Biochemist: The target is a DUF5615 domain-containing protein from Halobacteriales: MGPPILLDENLEHEVLHRLRNYGYEAEHIDLHENLQKGDEDETLAQYSLENDVLMVTYDDDFEAHYDESDYWGVLLLMDNDWSATDVADTVHQILNLYPPQALQQMNVVGREWL

The starting minibinder is: MRKKLRLGKKEVSIEDNAEEAAEELDKLLKKIPPGSLTVINLEVFEEYRDEILEVLEKYEFEVVLENEEKGLVLLRKKRRR

Modelled complex:
């Protein structure tokens, strides 16, 4: 199976439910006991690195402001108009195709996946 | 007569020749930003390998893995840093 997944605050909670239905260990920042909305990107990057968590986000600040050594891995979705189904299915496909070690970096995910 | 070129979930019908395969792939890859993950179908990659590799190099894609079981070639576009 893939790494644990953390969805940032801009992803719908339906994405979380769909990923869990696929069998992934997934959390959403809104529902996470130790993380909160508005936590800075630095806190999220450190959480990712310390817990080997793949982050899924629409926010390109990680690409712009952090080195890949600052986190475990990120899937950066290029547009914020993806349906919850499209996001969950795309994450599922990527995790079925790419070995986890190939995802331990910034990974840009574009509309060719839709 | 015709083959399908796959990029991610997108499929484009092409004539079964290297020139059209390379031209259609060029159009599709031109739009993909640095750092992107994508896949192409293995059948087309193997049949037109030299022509496809030339297009991948033009747009700075790396081949991550050729997956025979899934019939796909996994690609990543290099990040510019």
């Amino acid at each position: 199976m893939g790494p644990p997944i953390l969805l940032d605050e801009n992803l719908e909670h339906e994405v979380l439910h769909r990923l869990r239905n696929y069998g992934y260990e997934a959390e959403h920042i809104d529902l996470h006991e130790n993380l909160q909305k508005g936590d800075e990107d630095e806190t999220l990057a450190q959480y990712s690195l310390e817990n080997d968590v793949l982050m899924v986000t629409y926010d390109d600040d990680f690409e712009a402001h952090y080195d890949e050594s600052d986190y475990w891995g990120v899937l950066l979705l290029m547009d914020n108009d993806w349906s919850a189904t499209d996001v969950a299915d795309t994450v599922h496909q990527i995790l079925n195709l790419y070995p986890p070690q190939a995802l331990q970096q910034m990974n840009v995910v574009g509309r060719e996946w839709l | 007569m015709r083959k399908k070129l796959r990029l991610g979930k997108k499929e484009v019908s092409i004539e079964d020749n290297a020139e059209e395969a390379a031209e259609e792939l060029d159009k599709l890859l031109k739009k993909i930003p640095p750092g992107s993950l994508t896949v192409i179908n293995l059948e087309v990659f193997e049949e037109y390998r030299d022509e496809i590799l030339e297009v991948l190099e033009k747009y700075e894609f790396e081949v991550v893995l050729e997956n025979e079981e899934k019939g796909l070639v996994l690609l990543r576009k290099k990040r510019r840093r």

Structural biologist: Every structure and outcome here is predicted, with no experimental check.

Biochemist: The first trial changes the binder's Ile32 to Asn. What happens?

Structural biologist: This loop residue only grazes the target's Glu112. Predicted binding is essentially unchanged. Asn hydrogen-bonds to Glu112, but binder Ser36 loses contact with target Val108, perhaps offsetting the gain. The starting design remains the reference.

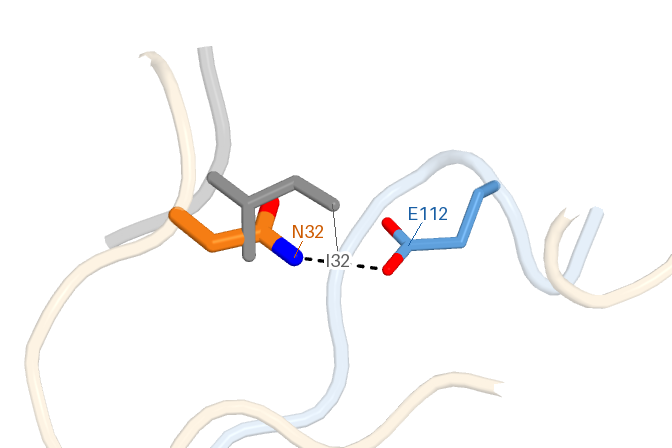
Ile32 to Asn beside Glu112, with the old side chain gray, the new one orange and target residues blue. Only one of the repeated predictions is pictured each time, with dashes for its possible hydrogen bonds; the text follows the consensus of the predictions, so the two can differ.

Biochemist: And Lys3 to Arg?

Structural biologist: Lys3, in the binder's first strand, has no lasting contact with the target. Computed binding holds steady, and Arg makes no lasting contact either.

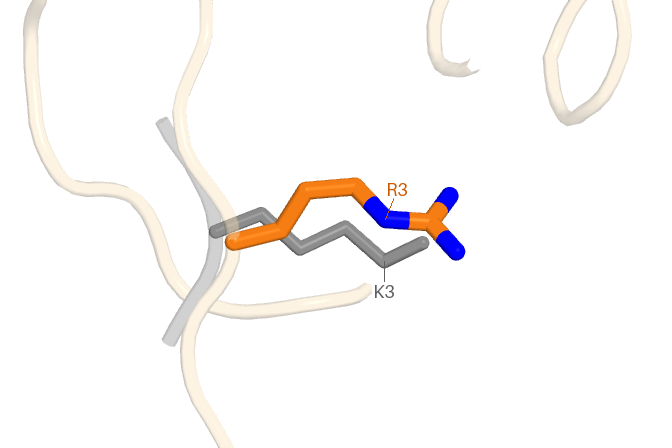
Lys3 to Arg, with no target residue near enough to show.

Biochemist: What about Leu74 to Tyr?

Structural biologist: Leu74, in the fifth strand, rests against the target's Leu97 and Tyr98. The substitution is expected to reduce affinity greatly. No reliable bound arrangement emerges, possibly because the ring needs too much room.

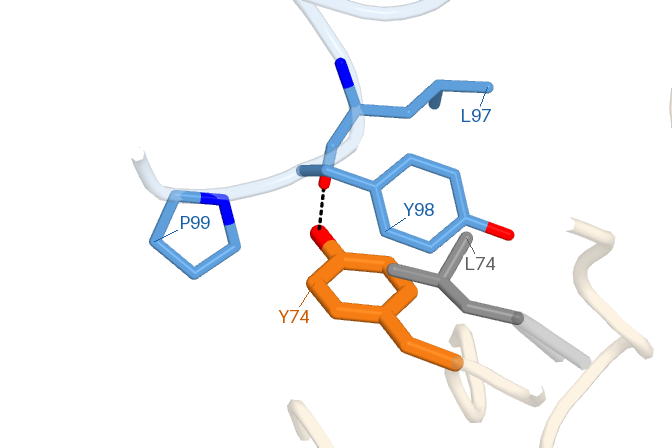
Leu74 to Tyr near target Leu97, Tyr98 and Pro99.

Biochemist: Does Leu74 to Trp behave differently?

Structural biologist: It replaces the same contacts with Leu97 and Tyr98, and computed binding again drops sharply. Trp hydrogen-bonds to the target's Leu97 backbone and touches Tyr98 and Pro99, but binder Leu37 loses target Ile94 and its backbone bond to Val108. The bulk probably disturbs the neighboring fit.

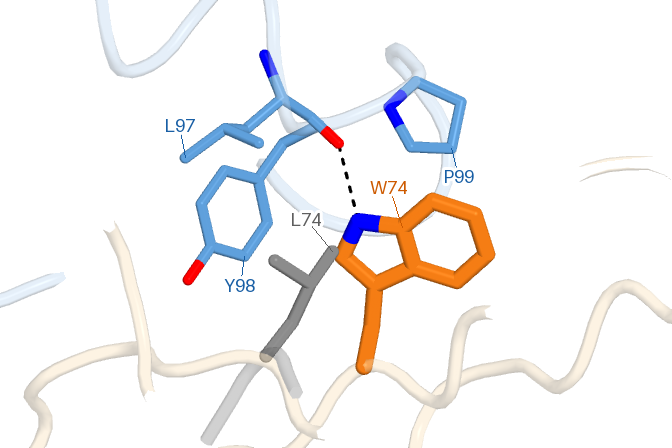
Leu74 to Trp near target Leu97, Tyr98 and Pro99.

Biochemist: How about Lys9 to Arg?

Structural biologist: From a loop, Lys9 forms a backbone-to-backbone hydrogen bond with target Glu112 and lies against Trp113 and Leu114. Predicted binding stays level. Arg keeps the Glu112 bond and Trp113 contact, trading Leu114 for a hydrogen bond to Trp113's backbone, apparently an even exchange.

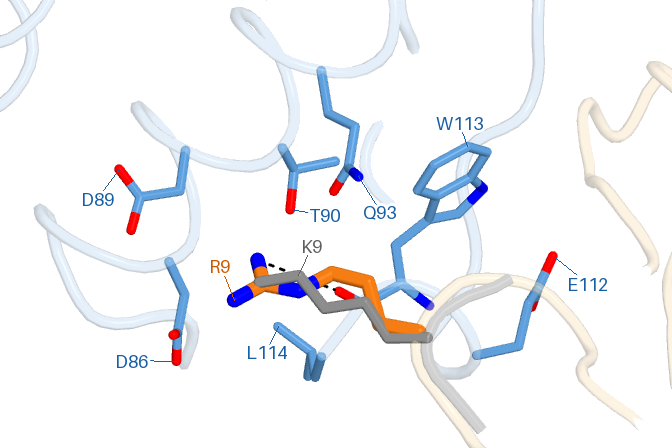
Lys9 to Arg near target Glu112, Trp113 and Leu114.

Biochemist: And Leu74 to Phe?

Structural biologist: The leucine again starts against target Leu97 and Tyr98, and the variant is expected to be a much weaker binder. Phe touches both, so the contacts alone don't explain it, though crowding would fit all three aromatics.

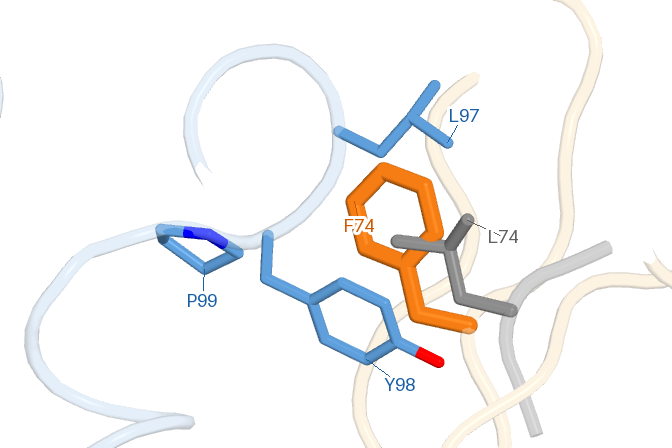
Leu74 to Phe near target Leu97, Tyr98 and Pro99.

Biochemist: What does Leu37 to Arg do?

Structural biologist: Leu37, in the third strand, nestles against target Ile94, Tyr98 and Asn107, while its backbone bonds to Val108 and Trp113. Predicted binding is greatly reduced. The binder shifts, with Arg hydrogen-bonding to target Gln105 and the backbones of Ala102 and Gln104. A charged group probably cannot settle into leucine's largely nonpolar site.

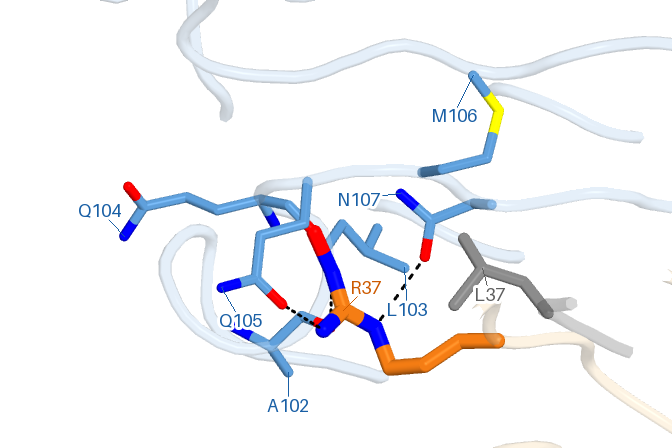
Leu37 to Arg near target Ala102, Gln104 and Gln105, with the old binder overlaid on the new pose.

Biochemist: And next door, Ser36 to Pro?

Structural biologist: Ser36 touches target Val108 from that same strand. Computed binding falls steeply, and no placement is trustworthy. Proline lacks an amide hydrogen and restricts the backbone, so it may distort the strand where it pairs with the target.

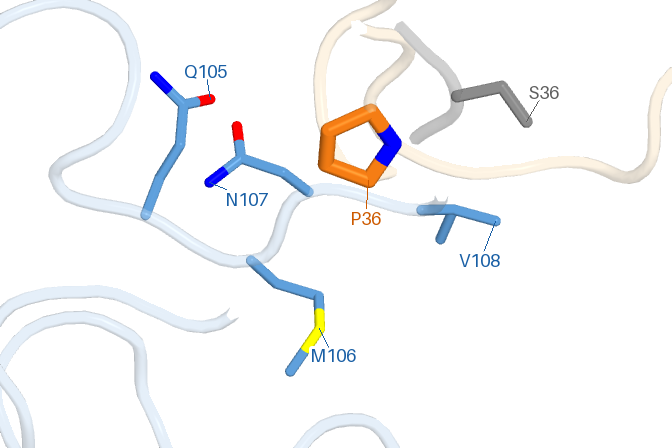
Ser36 to Pro near target Asn107 and Val108, with the variant overlaid on the earlier pose.

Biochemist: What about Arg79 to Gly?

Structural biologist: This loop arginine forms a salt bridge with target Glu68, bonds to Glu63's backbone and touches Met106. Predicted binding is about the same. Gly holds no steady contact, but the binder's Arg76 now pairs with Glu68 and its Arg80 with Glu63, which likely compensates.

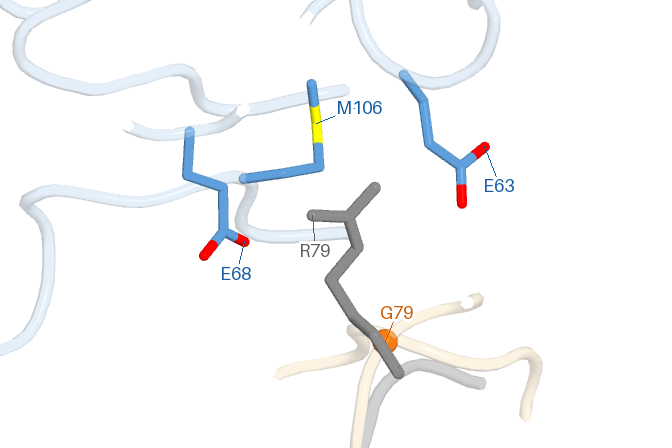
Arg79 to Gly near target Glu63, Glu68 and Met106.

Biochemist: How does Leu37 to Gln fare?

Structural biologist: Leucine sits among target Ile94, Tyr98 and Asn107, and this substitution is expected to reduce affinity. The binder docks differently, with Gln hydrogen-bonding to target Asn107 and Ala102's backbone, away from Ile94 and Tyr98. Even an uncharged polar group seems ill suited to leucine's place.

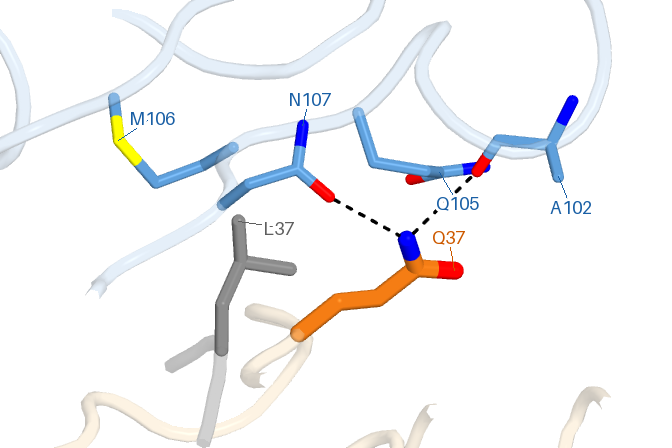
Leu37 to Gln near target Ala102, Gln105 and Asn107, with the old binder overlaid on the new pose.

Biochemist: And Lys9 to Trp?

Structural biologist: Lysine contacts target Glu112, Trp113 and Leu114. Computed binding hardly moves. Trp lies against target Gln93 and Trp113 and preserves the backbone bond to Glu112, which may matter more than the side chain.

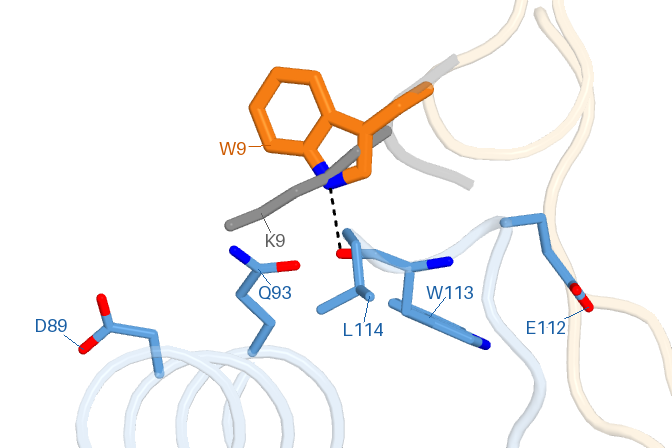
Lys9 to Trp near target Gln93, Glu112 and Trp113.

Biochemist: Does Arg81 to Asn matter?

Structural biologist: Arg81, at the binder's C-terminus, just brushes target Ala64. Predicted binding is unchanged. Asn finds no stable partner, and there was probably little to lose.

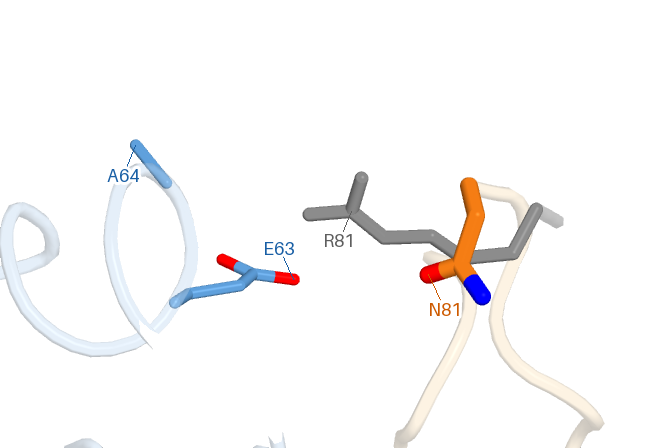
Arg81 to Asn near target Glu63 and Ala64.

Biochemist: What of Leu37 to Phe?

Structural biologist: Leucine combines its contacts around target Ile94 and Tyr98 with backbone bonds to Val108 and Trp113. The variant is expected to be a far weaker binder. Phe reaches further, to target Leu75 and Val109, but the backbone bond to Val108 disappears. The ring may fill the site at the expense of strand pairing.

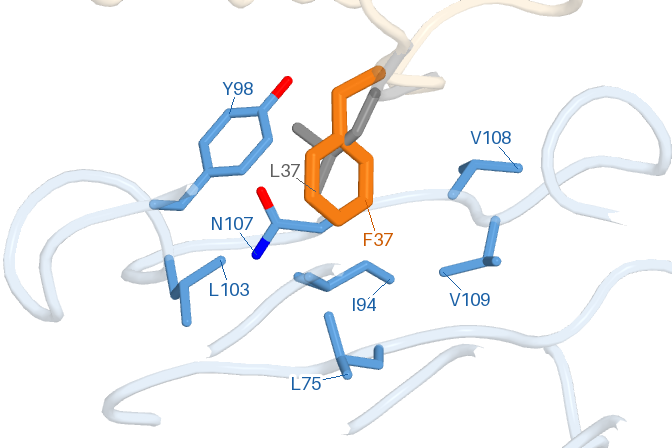
Leu37 to Phe among target Leu75, Ile94, Tyr98, Val108 and Val109.

Biochemist: And Leu37 to Tyr?

Structural biologist: It replaces that same leucine beside target Ile94 and Tyr98, and computed binding goes down. The binder shifts, Tyr lies against target Ala102 and Gln105, and binder Lys9 loses its contacts. The site appears selective for both size and nonpolar character.

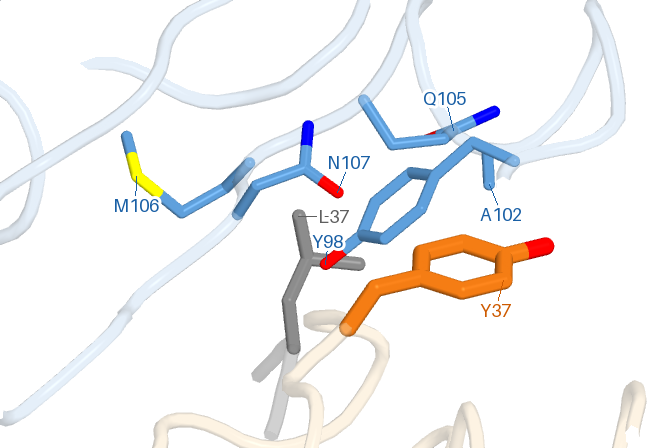
Leu37 to Tyr near target Tyr98, Ala102 and Gln105, with the old binder overlaid on the new pose.

Biochemist: How about Val39 to Phe?

Structural biologist: Val39, further along the third strand, touches target Trp113. The substitution is expected to enhance affinity. Phe keeps that contact and also reaches target Leu97, probably filling hydrophobic space that valine leaves open. This design becomes the reference.

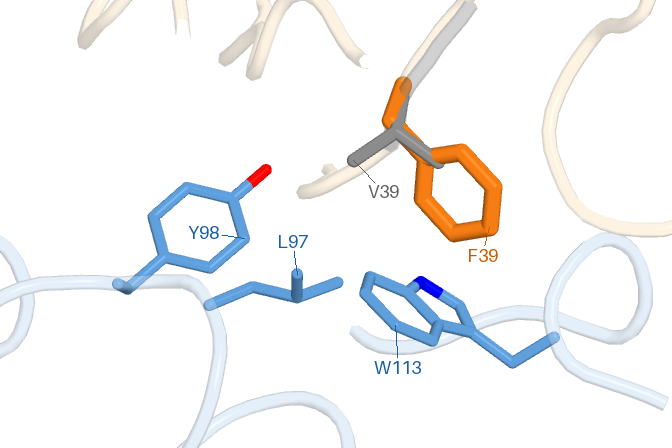
Val39 to Phe near target Leu97, Tyr98 and Trp113.

Biochemist: With Phe39 present, what does Leu74 to Phe do?

Structural biologist: Leu74 still meets target Leu97 and Tyr98. Predicted binding is sharply reduced. Phe74 touches both, but the binder's Phe39 and Leu72 lose Leu97, suggesting that the ring crowds out its neighbors.

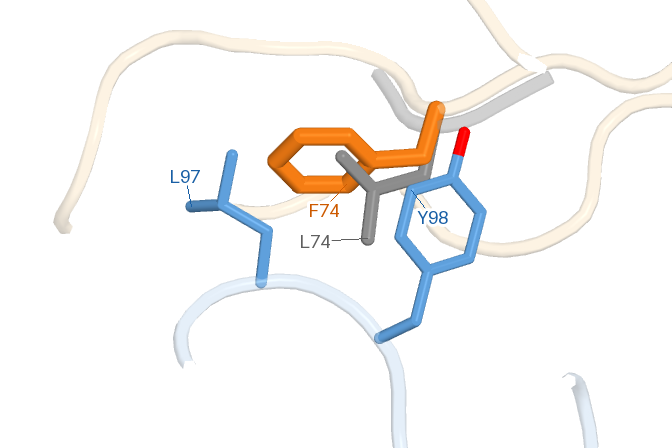
Leu74 to Phe beside target Leu97 and Tyr98.

Biochemist: And Ile32 to Trp?

Structural biologist: Isoleucine makes only glancing contact with target Glu112. Computed binding goes down. Trp leans on Glu112, and target Val108 contacts binder Pro33 instead of Ser36. Asn32 also lost that Ser36 contact without a predicted penalty, so the cause is unclear.

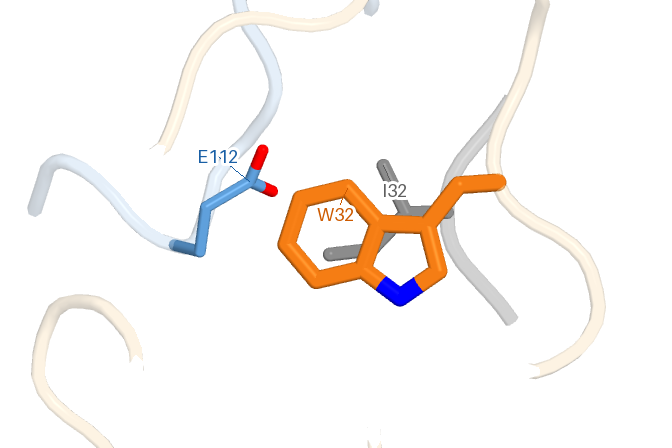
Ile32 to Trp beside target Glu112.

Biochemist: What about Leu74 to Ala?

Structural biologist: Leucine lies against target Leu97 and Tyr98, and predicted binding is improved by the substitution. Ala still touches both. Binder Lys70 moves from target Leu97 to Asn96, and binder Arg79 gains hydrogen bonds to Gln105 and Gln104's backbone. A methyl group probably lets the surfaces settle together where rings crowd them. This becomes the reference.

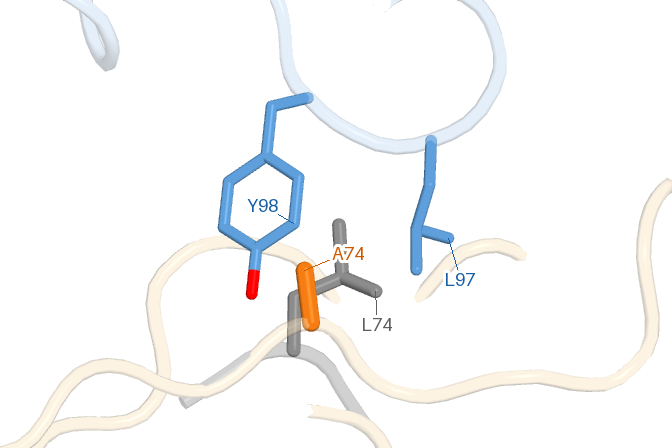
Leu74 to Ala beside target Leu97 and Tyr98.

Biochemist: Which design is best overall?

Structural biologist: The one carrying Val39 to Phe and Leu74 to Ala. It is expected to be a much stronger binder than the start, and its interface is confidently predicted. Its sequence is: MRKKLRLGKKEVSIEDNAEEAAEELDKLLKKIPPGSLTFINLEVFEEYRDEILEVLEKYEFEVVLENEEKGLVALRKKRRR

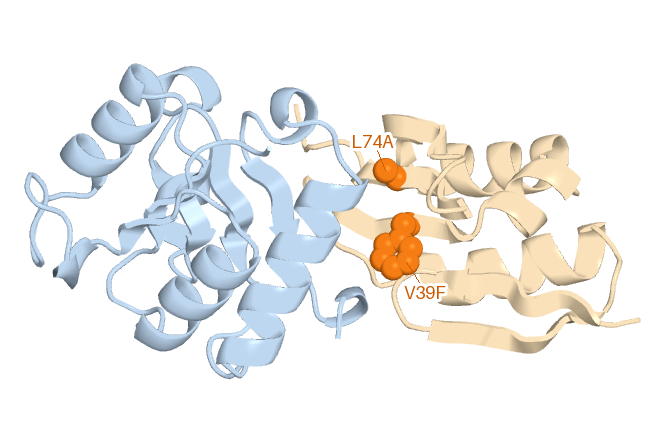
The final complex, with the target pale blue, the binder pale orange and the changed side chains as orange spheres.

Biochemist: So what does this target want from a binder?

Structural biologist: The predictions favor an edge strand whose Gly35 and Leu37 backbones pair with target Val108, backed by well-fitted hydrophobic side chains. They prefer leucine at binder position 37 against Ile94 and Tyr98, phenylalanine at 39 between Leu97 and Trp113, and a small residue at 74 against Leu97 and Tyr98, though alanine is tested only alongside Phe39. Binder position 9 bonds to Glu112 through its backbone and tolerates different side chains, while substitutions at 3, 79 and 81 make little difference.

They disfavor aromatics at binder positions 37 and 74, polar or charged residues at 37, proline at 36 and tryptophan at 32. Extra contacts seem to help only when the strand pairing and the neighboring fit survive.